Side-chain changes in a nanobody against a YCII-related domain protein

The target is a YCII-related domain-containing protein from Dothideomycetes.

Target sequence: MADSKQQWLCILPDGAGKLEKRMEVRPQHLEGVKPKFASGLVTMGGATLDEPVKEGEPMKINGSAMIVEADSEAEVKKLIESDIYYTTGVWDANKVQILPFKAAVWKGR

Starting nanobody, numbered sequentially rather than by an antibody scheme: EVQLVESGGGVVQPGGSLRLSCVASRIIKRLTVMAWYRQTPGNQRDWLATISTSGNTNYADSVKGRFTVSRDNAKNTVYLQMNSLRPEDTALYYCRDYMYEYWGQGTLVTVSS

Co-folded model of the target and the binder:
């Protein structure tokens, strides 16, 4: 019971060939996420990878994942669609996954 | 371990100029999308400028028109030309290649009379 806010797991694959564009607009993406994280609207966010990070080698980034607290899927879609990664085509709009989510365990960093 | 080295910091008076350099120091064969950040004590690092592999640039509003990022791919080097410096530009300046999760030690810029 307890929490009335619905969580949503968002899986946001990048489109083919979008890695440089992703890096180019990354500062604007992070600036947009900052207030959402501060307010609790986004509770986790990060990049997904083709393989684990290896020291001394470039990251193999292939997309994003985040957990959003919202009352409806429509609100989650609006949040995703307002992100510069979406508006500039970094995220593949056809592969967006929005899954209702219920965290059973959570350990912060 | 340290793969990018910032240099060119120093003490300068308001209105002055400095040019910072960022050089790949090890196995980074080709710089990718590069960015400059700065940090004052007790605060998060602030983004200043980005330069793409092809040379396209973008700037934070706070430095637009005063700072210019450029690159020399043959030397694996990125530069930050800082003009019309102000006391609020005093900070530790960092570069990074967005494909890697490393921060160097930075180079200190002090703007004071």
């Amino acid at each position: 019971m307890a929490d009335s806010k619905q969580q949503w797991l968002c899986i946001l694959p990048d489109g083919a060939g979008k890695l440089e564009k992703r890096m180019e607009v990354r500062p604007q993406h992070l600036e947009g996420v900052k207030p959402k994280f501060a307010s609790g609207l986004v509770t986790m966010g990060g990049a997904t990878l083709d393989e684990p990070v290896k020291e001394g080698e470039p990251m193999k980034i292939n997309g994003s994942a985040m957990i959003v607290e919202a009352d409806s899927e429509a609100e989650v879609k609006k949040l995703i669609e307002s992100d510069i990664y979406y508006t500039t085509g970094v995220w593949d709009a056809n592969k967006v996954q929005i899954l209702p989510f219920k965290a059973a365990v959570w350990k912060g960093r | 371990e340290v793969q990018l080295v910032e240099s060119g910091g120093g003490v300068v008076q308001p209105g002055g100029s400095l040019r910072l350099s960022c050089v790949a120091s090890r196995i980074i064969k080709r710089l990718t999308v590069m960015a400059w950040y700065r940090q004052t004590p007790g605060n998060q690092r602030d983004w200043l400028a980005t330069i793409s592999t092809s040379g396209n640039t973008n700037y934070a509003d706070s430095v637009k028109g005063r700072f210019t990022v450029s690159r020399d791919n043959a030397k694996n080097t990125v530069y930050l030309q800082m003009n019309s410096l102000r006391p609020e530009d005093t900070a530790l300046y960092y570069c990074r290649d967005y494909m890697y999760e490393y921060w160097g030690q930075g180079t200190l810029v002090t703007v004071s009379s």

The structures and effects described here are computed predictions that have not been verified by measurement.

Round 1. The starting design is the first parent, and it receives Y100R and Y102F in CDR3. Binder Y100 lies against the target's G56, E57 and P58 loop, and Y102 against target E55. With the parent as the baseline, the pair lowers predicted affinity. The variant has no reliable placement on the target, so neither change can be singled out, and both are dropped.

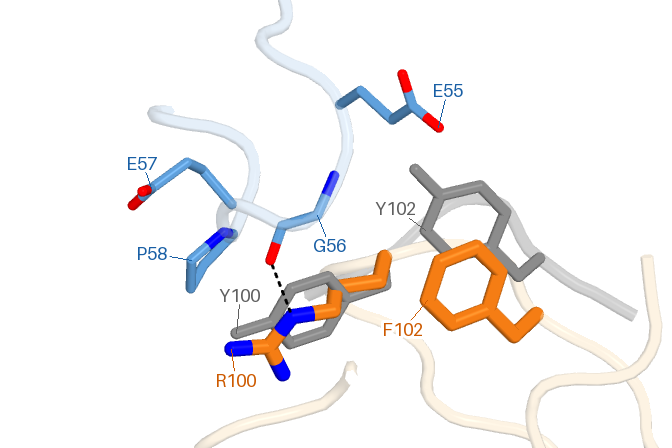
Y100R and Y102F beside target E55, G56, E57 and P58, with old side chains gray, new ones orange and target residues blue. In every panel, a dashed line is a polar contact in that particular model; a bond that most other predictions lack is treated as absent in the text.

Round 2. Y100R is now combined with Y98I in CDR3 and K29R in CDR1. Binder Y98 rests on target helix residues M23, R26 and P27, while K29 has no lasting contact. Introducing the three is expected to raise binding greatly, and this design becomes the parent. R100 keeps the tyrosine's loop contacts and adds a hydrogen bond to the backbone of target G56. I98 covers target M23 and R26, and R29 stays uninvolved. Elsewhere, binder E101 forms a salt bridge with target R26, binder Y102 hydrogen-bonds to target E55, and binder W47 reaches target Q28. Binder E1 also no longer sits near the like-charged target E55. A smaller residue at 98 may let CDR3 settle better, but the credit belongs to the set.

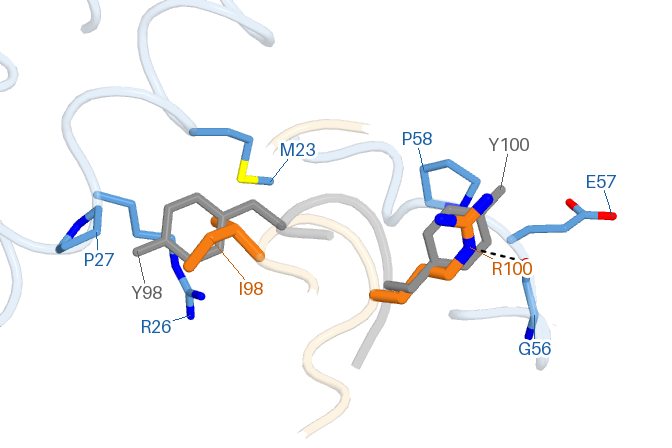
Y98I and Y100R with target M23, R26, P27, G56, E57 and P58.

Round 3. The changes are S52A and S54N in CDR2, with E101W. Both serines graze target E20, while binder E101 pairs with target R26 and lies against M59. The predicted outcome for engagement of the target is a large loss, and the parent stays. No dependable binding geometry emerges. Tryptophan cannot supply the negative charge that suits target R26, a plausible cause, though the serine changes may contribute.

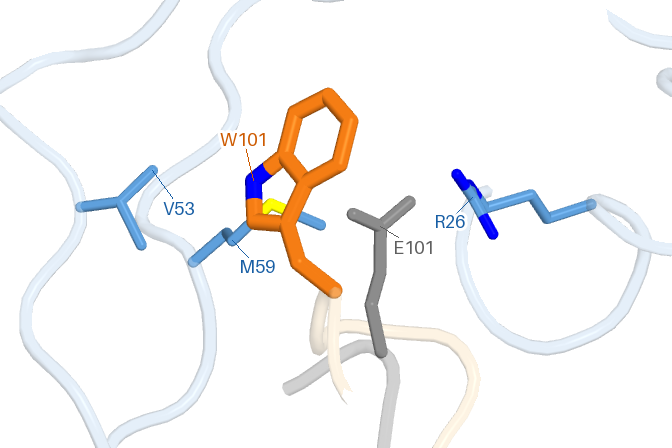
E101W with target R26, V53 and M59.

Round 4. V33I in CDR1 and N56D in CDR2 accompany I98Y, which restores the original tyrosine. Binder V33 touches target M23, N56 just reaches target E24, and I98 covers target M23 and R26. Modelled binding deteriorates sharply, and none is kept. I33 still meets target M23, D56 has no stable partner, and Y98 adds contact with target P27 and a backbone hydrogen bond involving R26. However, binder T53 loses its hydrogen bonds to target E20, and binder W47 leaves target Q28. Binder D46 gains a salt bridge to target K34 but also approaches acidic E31. Extra bulk may shift the nanobody, and aspartate may be unwelcome near target E24.

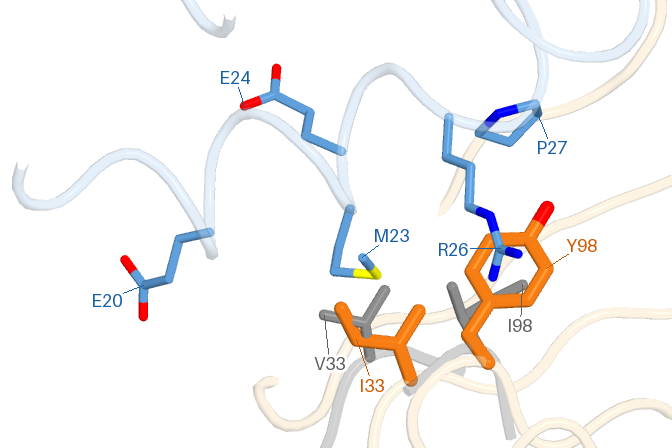
I98Y and V33I with target E20, M23, E24, R26 and P27.

Round 5. N58G removes a CDR2 side chain that hydrogen-bonds to target E24. Relative to the parent, it lowers predicted affinity and is set aside. G58 makes no lasting contact. The amide probably serves as a useful donor to the glutamate, although glycine may also loosen the backbone.

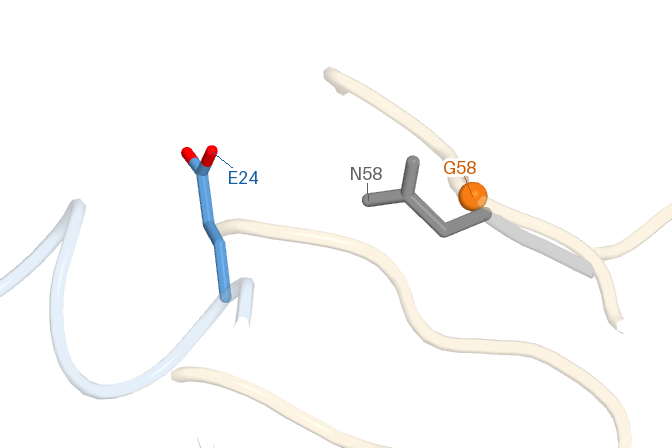
N58G with target E24.

Round 6. R100I replaces the arginine that hydrogen-bonds to the target G56 backbone and lies along G56, E57 and P58. Introducing it is expected to weaken binding greatly, so R100 stays. The model cannot place the variant with confidence. Isoleucine is short, branched and nonpolar, and presumably offers too little to an exposed loop with backbone carbonyls and an acidic side chain.

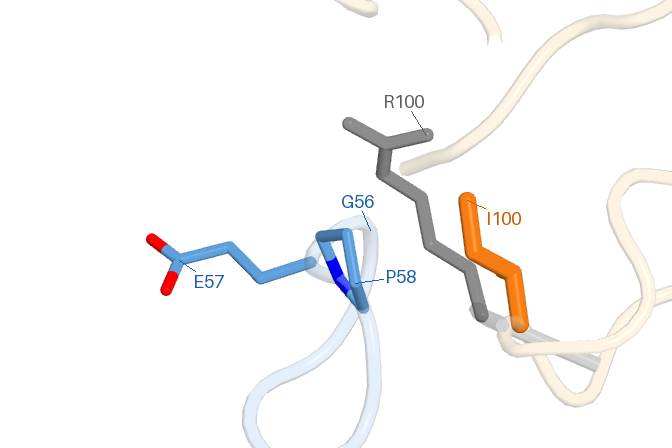
R100I with target G56, E57 and P58.

Round 7. T32G in CDR1 is paired with M99Y in CDR3. Binder T32 brushes target P58, while M99 nestles against target L19, M23 and P58 and makes a backbone-to-backbone hydrogen bond with M59. The computed result is improved engagement, and both changes pass into the new parent. Y99 preserves the methionine's contacts, G32 has no regular partner, and binder Y102 loses its hydrogen bond to target E55. The ring may fill this hydrophobic patch better, or glycine may make room for it; the contacts do not settle which.

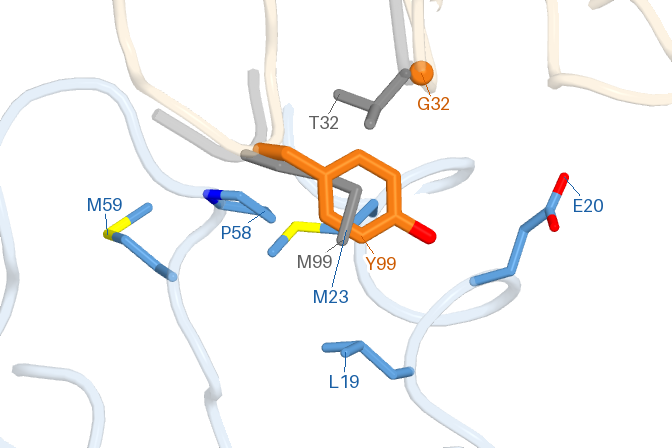
M99Y and T32G with target L19, E20, M23, P58 and M59.

Round 8. V33H and S52Y alter two residues facing the target helix. Binder V33 now lies against target M23 and E24, and S52 against E24. Predicted binding falls steeply, and the parent is retained. The variant finds no convincing position. Two rings in place of two small side chains probably crowd the helix, though either alone might be responsible.

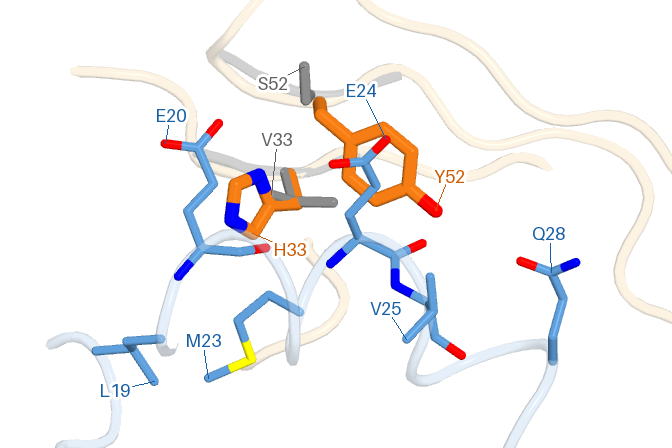
S52Y and V33H laid onto the parent's pose, with target L19, E20, M23, E24, V25 and Q28.

Round 9. R100N puts a small amide in place of the arginine, which bonds to the target G56 backbone and rests on E57 and P58. Against the parent, it greatly lowers predicted affinity and is discarded. N100 only skims target E57, P58 and M59, and the hydrogen bond is gone. Together with round 6, this suggests that polarity alone is insufficient and that arginine's reach, charge or both matter.

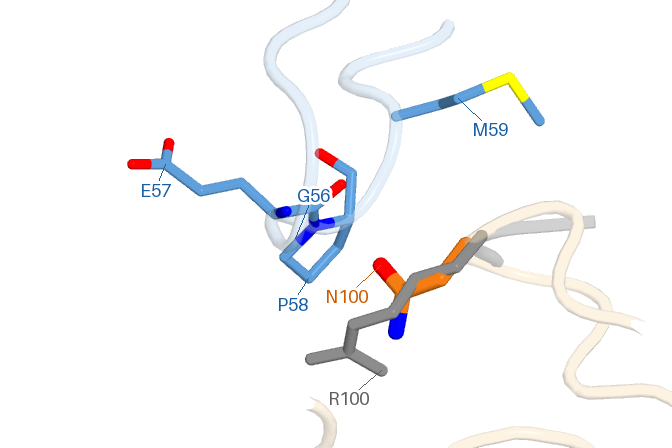
R100N with target G56, E57, P58 and M59.

Round 10. T50G and S52I in CDR2 are combined with Y99I. Binder T50 and S52 both touch target E24, and Y99 occupies the patch formed by target L19, M23 and P58. Introducing these changes is expected to cut binding severely, and the parent stands. No trustworthy complex is obtained. Two hydroxyls disappear beside target E24, and isoleucine may be too short for the patch, but these effects cannot be separated.

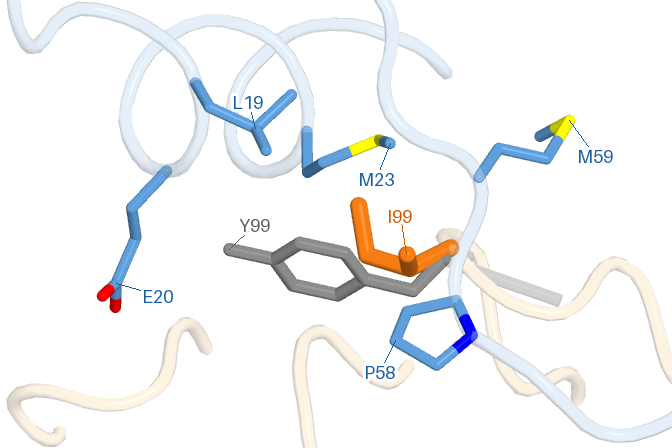
Y99I laid onto the parent's pose, with target L19, E20, M23, P58 and M59.

Round 11. A35G removes a methyl group at the end of CDR1 that lightly touches target P27. The modelled outcome for engagement is a loss, so alanine remains. G35 has no persistent contact. So faint a contact may not explain the result by itself, and glycine could also make the underlying strand less stable.

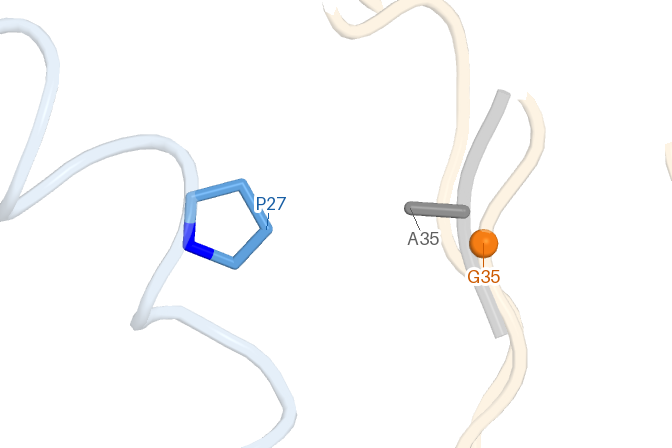
A35G with target P27.

Round 12. N58S, Y99W and R100P are made together. Binder N58 hydrogen-bonds to target E24, Y99 covers the hydrophobic patch and pairs with the target M59 backbone, and R100 bonds to target G56. Computed binding deteriorates greatly, and all three are dropped. The variant's placement is uncertain. Losing R100 could be enough, given rounds 6 and 9, so this says little about serine at 58 or tryptophan at 99.

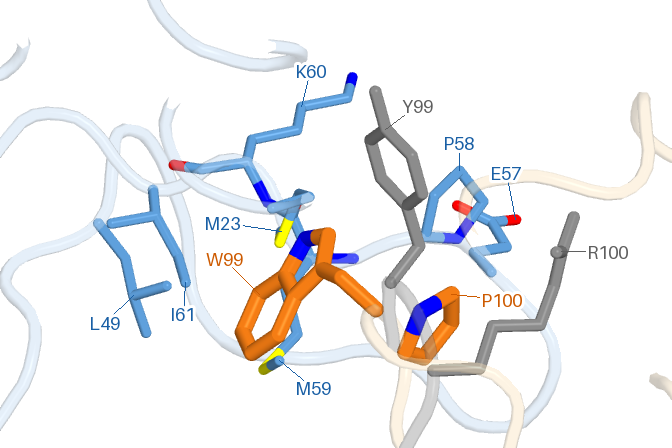
Y99W and R100P laid onto the parent's pose, with target M23, L49, E57, P58, M59, K60 and I61.

Round 13. S52A is tried again, this time with E101Y. Binder S52 touches target E24, and E101 forms the salt bridge to target R26 while resting on M59. Compared with the parent, the pair markedly lowers predicted affinity and is not kept. No reliable pose is found. As in round 3, an aromatic ring displaces the charge partner of target R26, but both rounds include S52A, so the cause remains ambiguous.

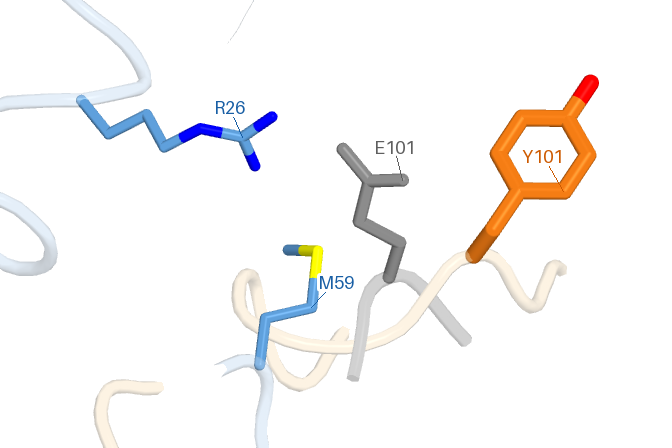
E101Y laid onto the parent's pose, with target R26 and M59.

Round 14. Y102L changes the end of CDR3, where the tyrosine now lies against target G56 and hydrogen-bonds to its backbone. Introducing leucine is expected to raise binding, and the variant becomes the parent. L102 has no steady contact with the target, so direct contacts do not explain the gain. A smaller neighbor may help binder R100 and E101 settle. The tyrosine's hydroxyl appears dispensable here, which cautions against blaming round 1 simply on its removal.

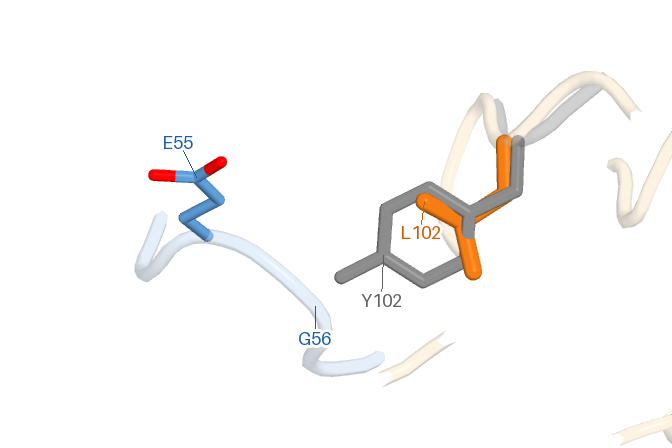
Y102L with target E55 and G56.

Round 15. A35P is paired with R100H. Binder A35 grazes target P27, while R100 runs along target G56, E57 and P58 and bonds to the G56 backbone. The predicted effect on engagement is a large loss, and the parent is unchanged. The model gives no firm arrangement. Histidine is shorter than arginine and mostly neutral, and proline may disrupt the strand at 35, so either could account for the result.

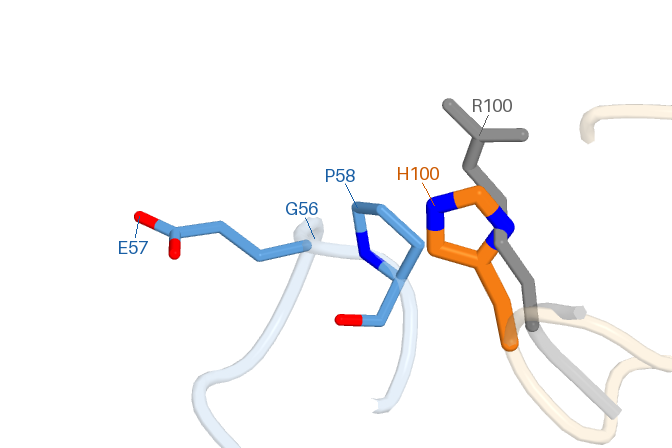
R100H with target G56, E57 and P58.

Round 16. E101F alone replaces the glutamate that pairs with target R26 and touches M59. Modelled binding worsens drastically, so E101 is retained. The variant cannot be positioned reliably. This isolates position 101 and suggests that the aromatic changes in rounds 3 and 13 could have sufficed to cause those losses. The missing salt bridge is a likely reason, although all three replacements also add bulk.

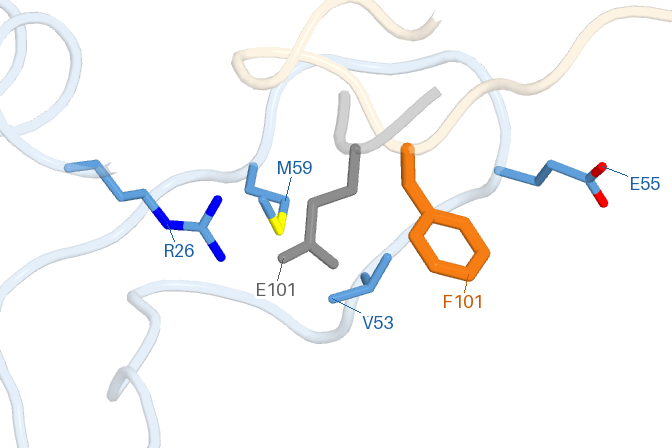
E101F with target R26, V53, E55 and M59.

Round 17. S52R is combined with R100P. Binder S52 sits against target E24, and R100 holds the target's G56 to P58 loop. With the parent as the baseline, predicted affinity drops greatly, and neither is carried forward. No credible pose results. Arginine at 52 might complement target E24 or crowd it, but any such effect is confounded by proline at 100, which removes the loop-binding side chain and constrains CDR3.

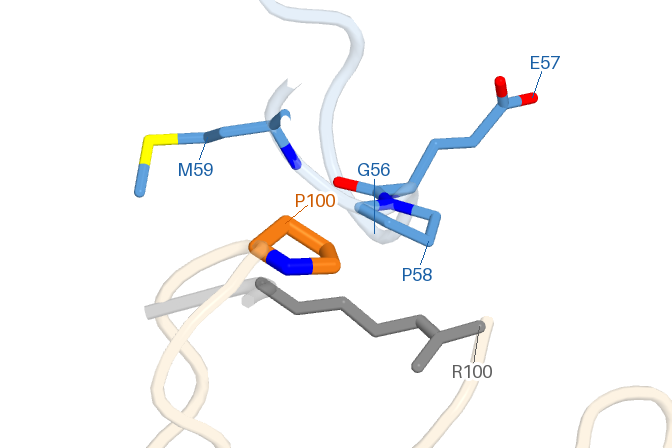
R100P laid onto the parent's pose, with target G56, E57, P58 and M59.

Round 18. The changes are N56Y and I98V. Binder N56 lightly contacts target E24, and I98 lies on target M23, R26 and P27. Introducing the pair is expected to lower binding greatly, and the parent stays. Y56 finds no stable partner, while V98 touches the same residues as isoleucine. The contacts leave so large a loss unexplained. Valine may pack less snugly, or tyrosine may disturb CDR2.

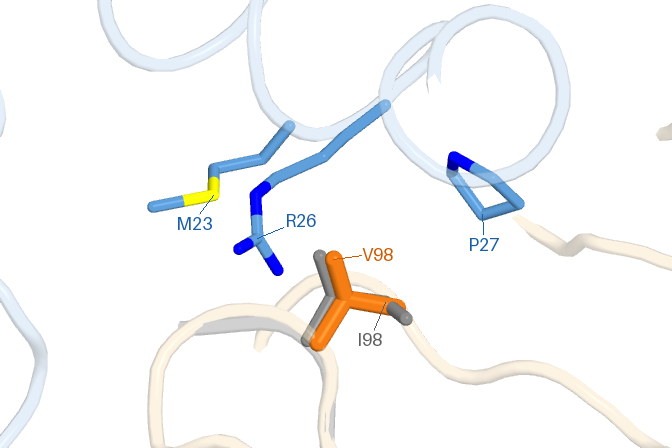
I98V with target M23, R26 and P27.

The best design is the one from round 14, carrying K29R, T32G, Y98I, M99Y, Y100R and Y102L. It is predicted to bind far better than the starting nanobody, with a confidently modelled interface.

Final sequence: EVQLVESGGGVVQPGGSLRLSCVASRIIRRLGVMAWYRQTPGNQRDWLATISTSGNTNYADSVKGRFTVSRDNAKNTVYLQMNSLRPEDTALYYCRDIYRELWGQGTLVTVSS

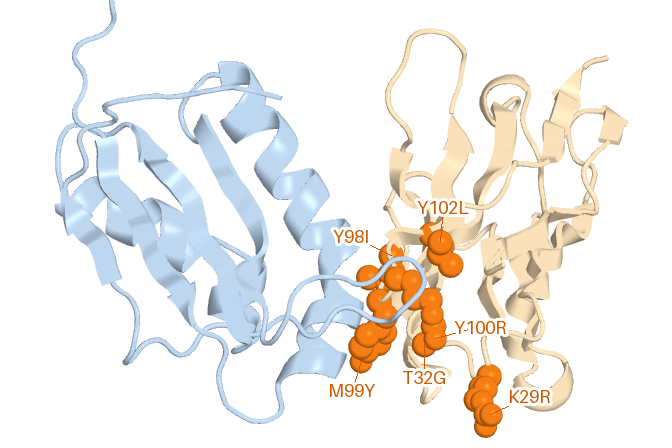
The final complex, with the target pale blue, the binder pale orange and side chains that differ from the start as orange spheres.

The predictions favor a CDR3 that spans the target's helix and the loop from G56 to M59. The strongest evidence supports arginine at binder position 100, reaching the target G56 backbone, and glutamate at 101, pairing with target R26. Isoleucine at 98 covers target M23, R26 and P27. Tyrosine at 99 fills the patch of target L19, M23 and P58, pairs with the M59 backbone and, in the final model, hydrogen-bonds to target E20. The choices at 98 and 99 were tested only alongside other changes. Leucine is preferred to tyrosine at 102, despite making no steady contact.

Along the helix, the predictions favor compact polar side chains facing the target's glutamates: binder T53 at target E20, and binder T50, S52 and N58 at target E24. Binder V33 and A35 provide small nonpolar surfaces. In the framework, binder W47 lies on target P27, Q28 and E31, while Q44 and the R45 backbone hydrogen-bond to target K34.

The changes to avoid, on these predictions, are shorter or uncharged replacements for binder R100, aromatic rings at 101, and glycine at 35 or 58. Added bulk at 33 or 52 also looks unfavorable, though that evidence comes only from combined changes.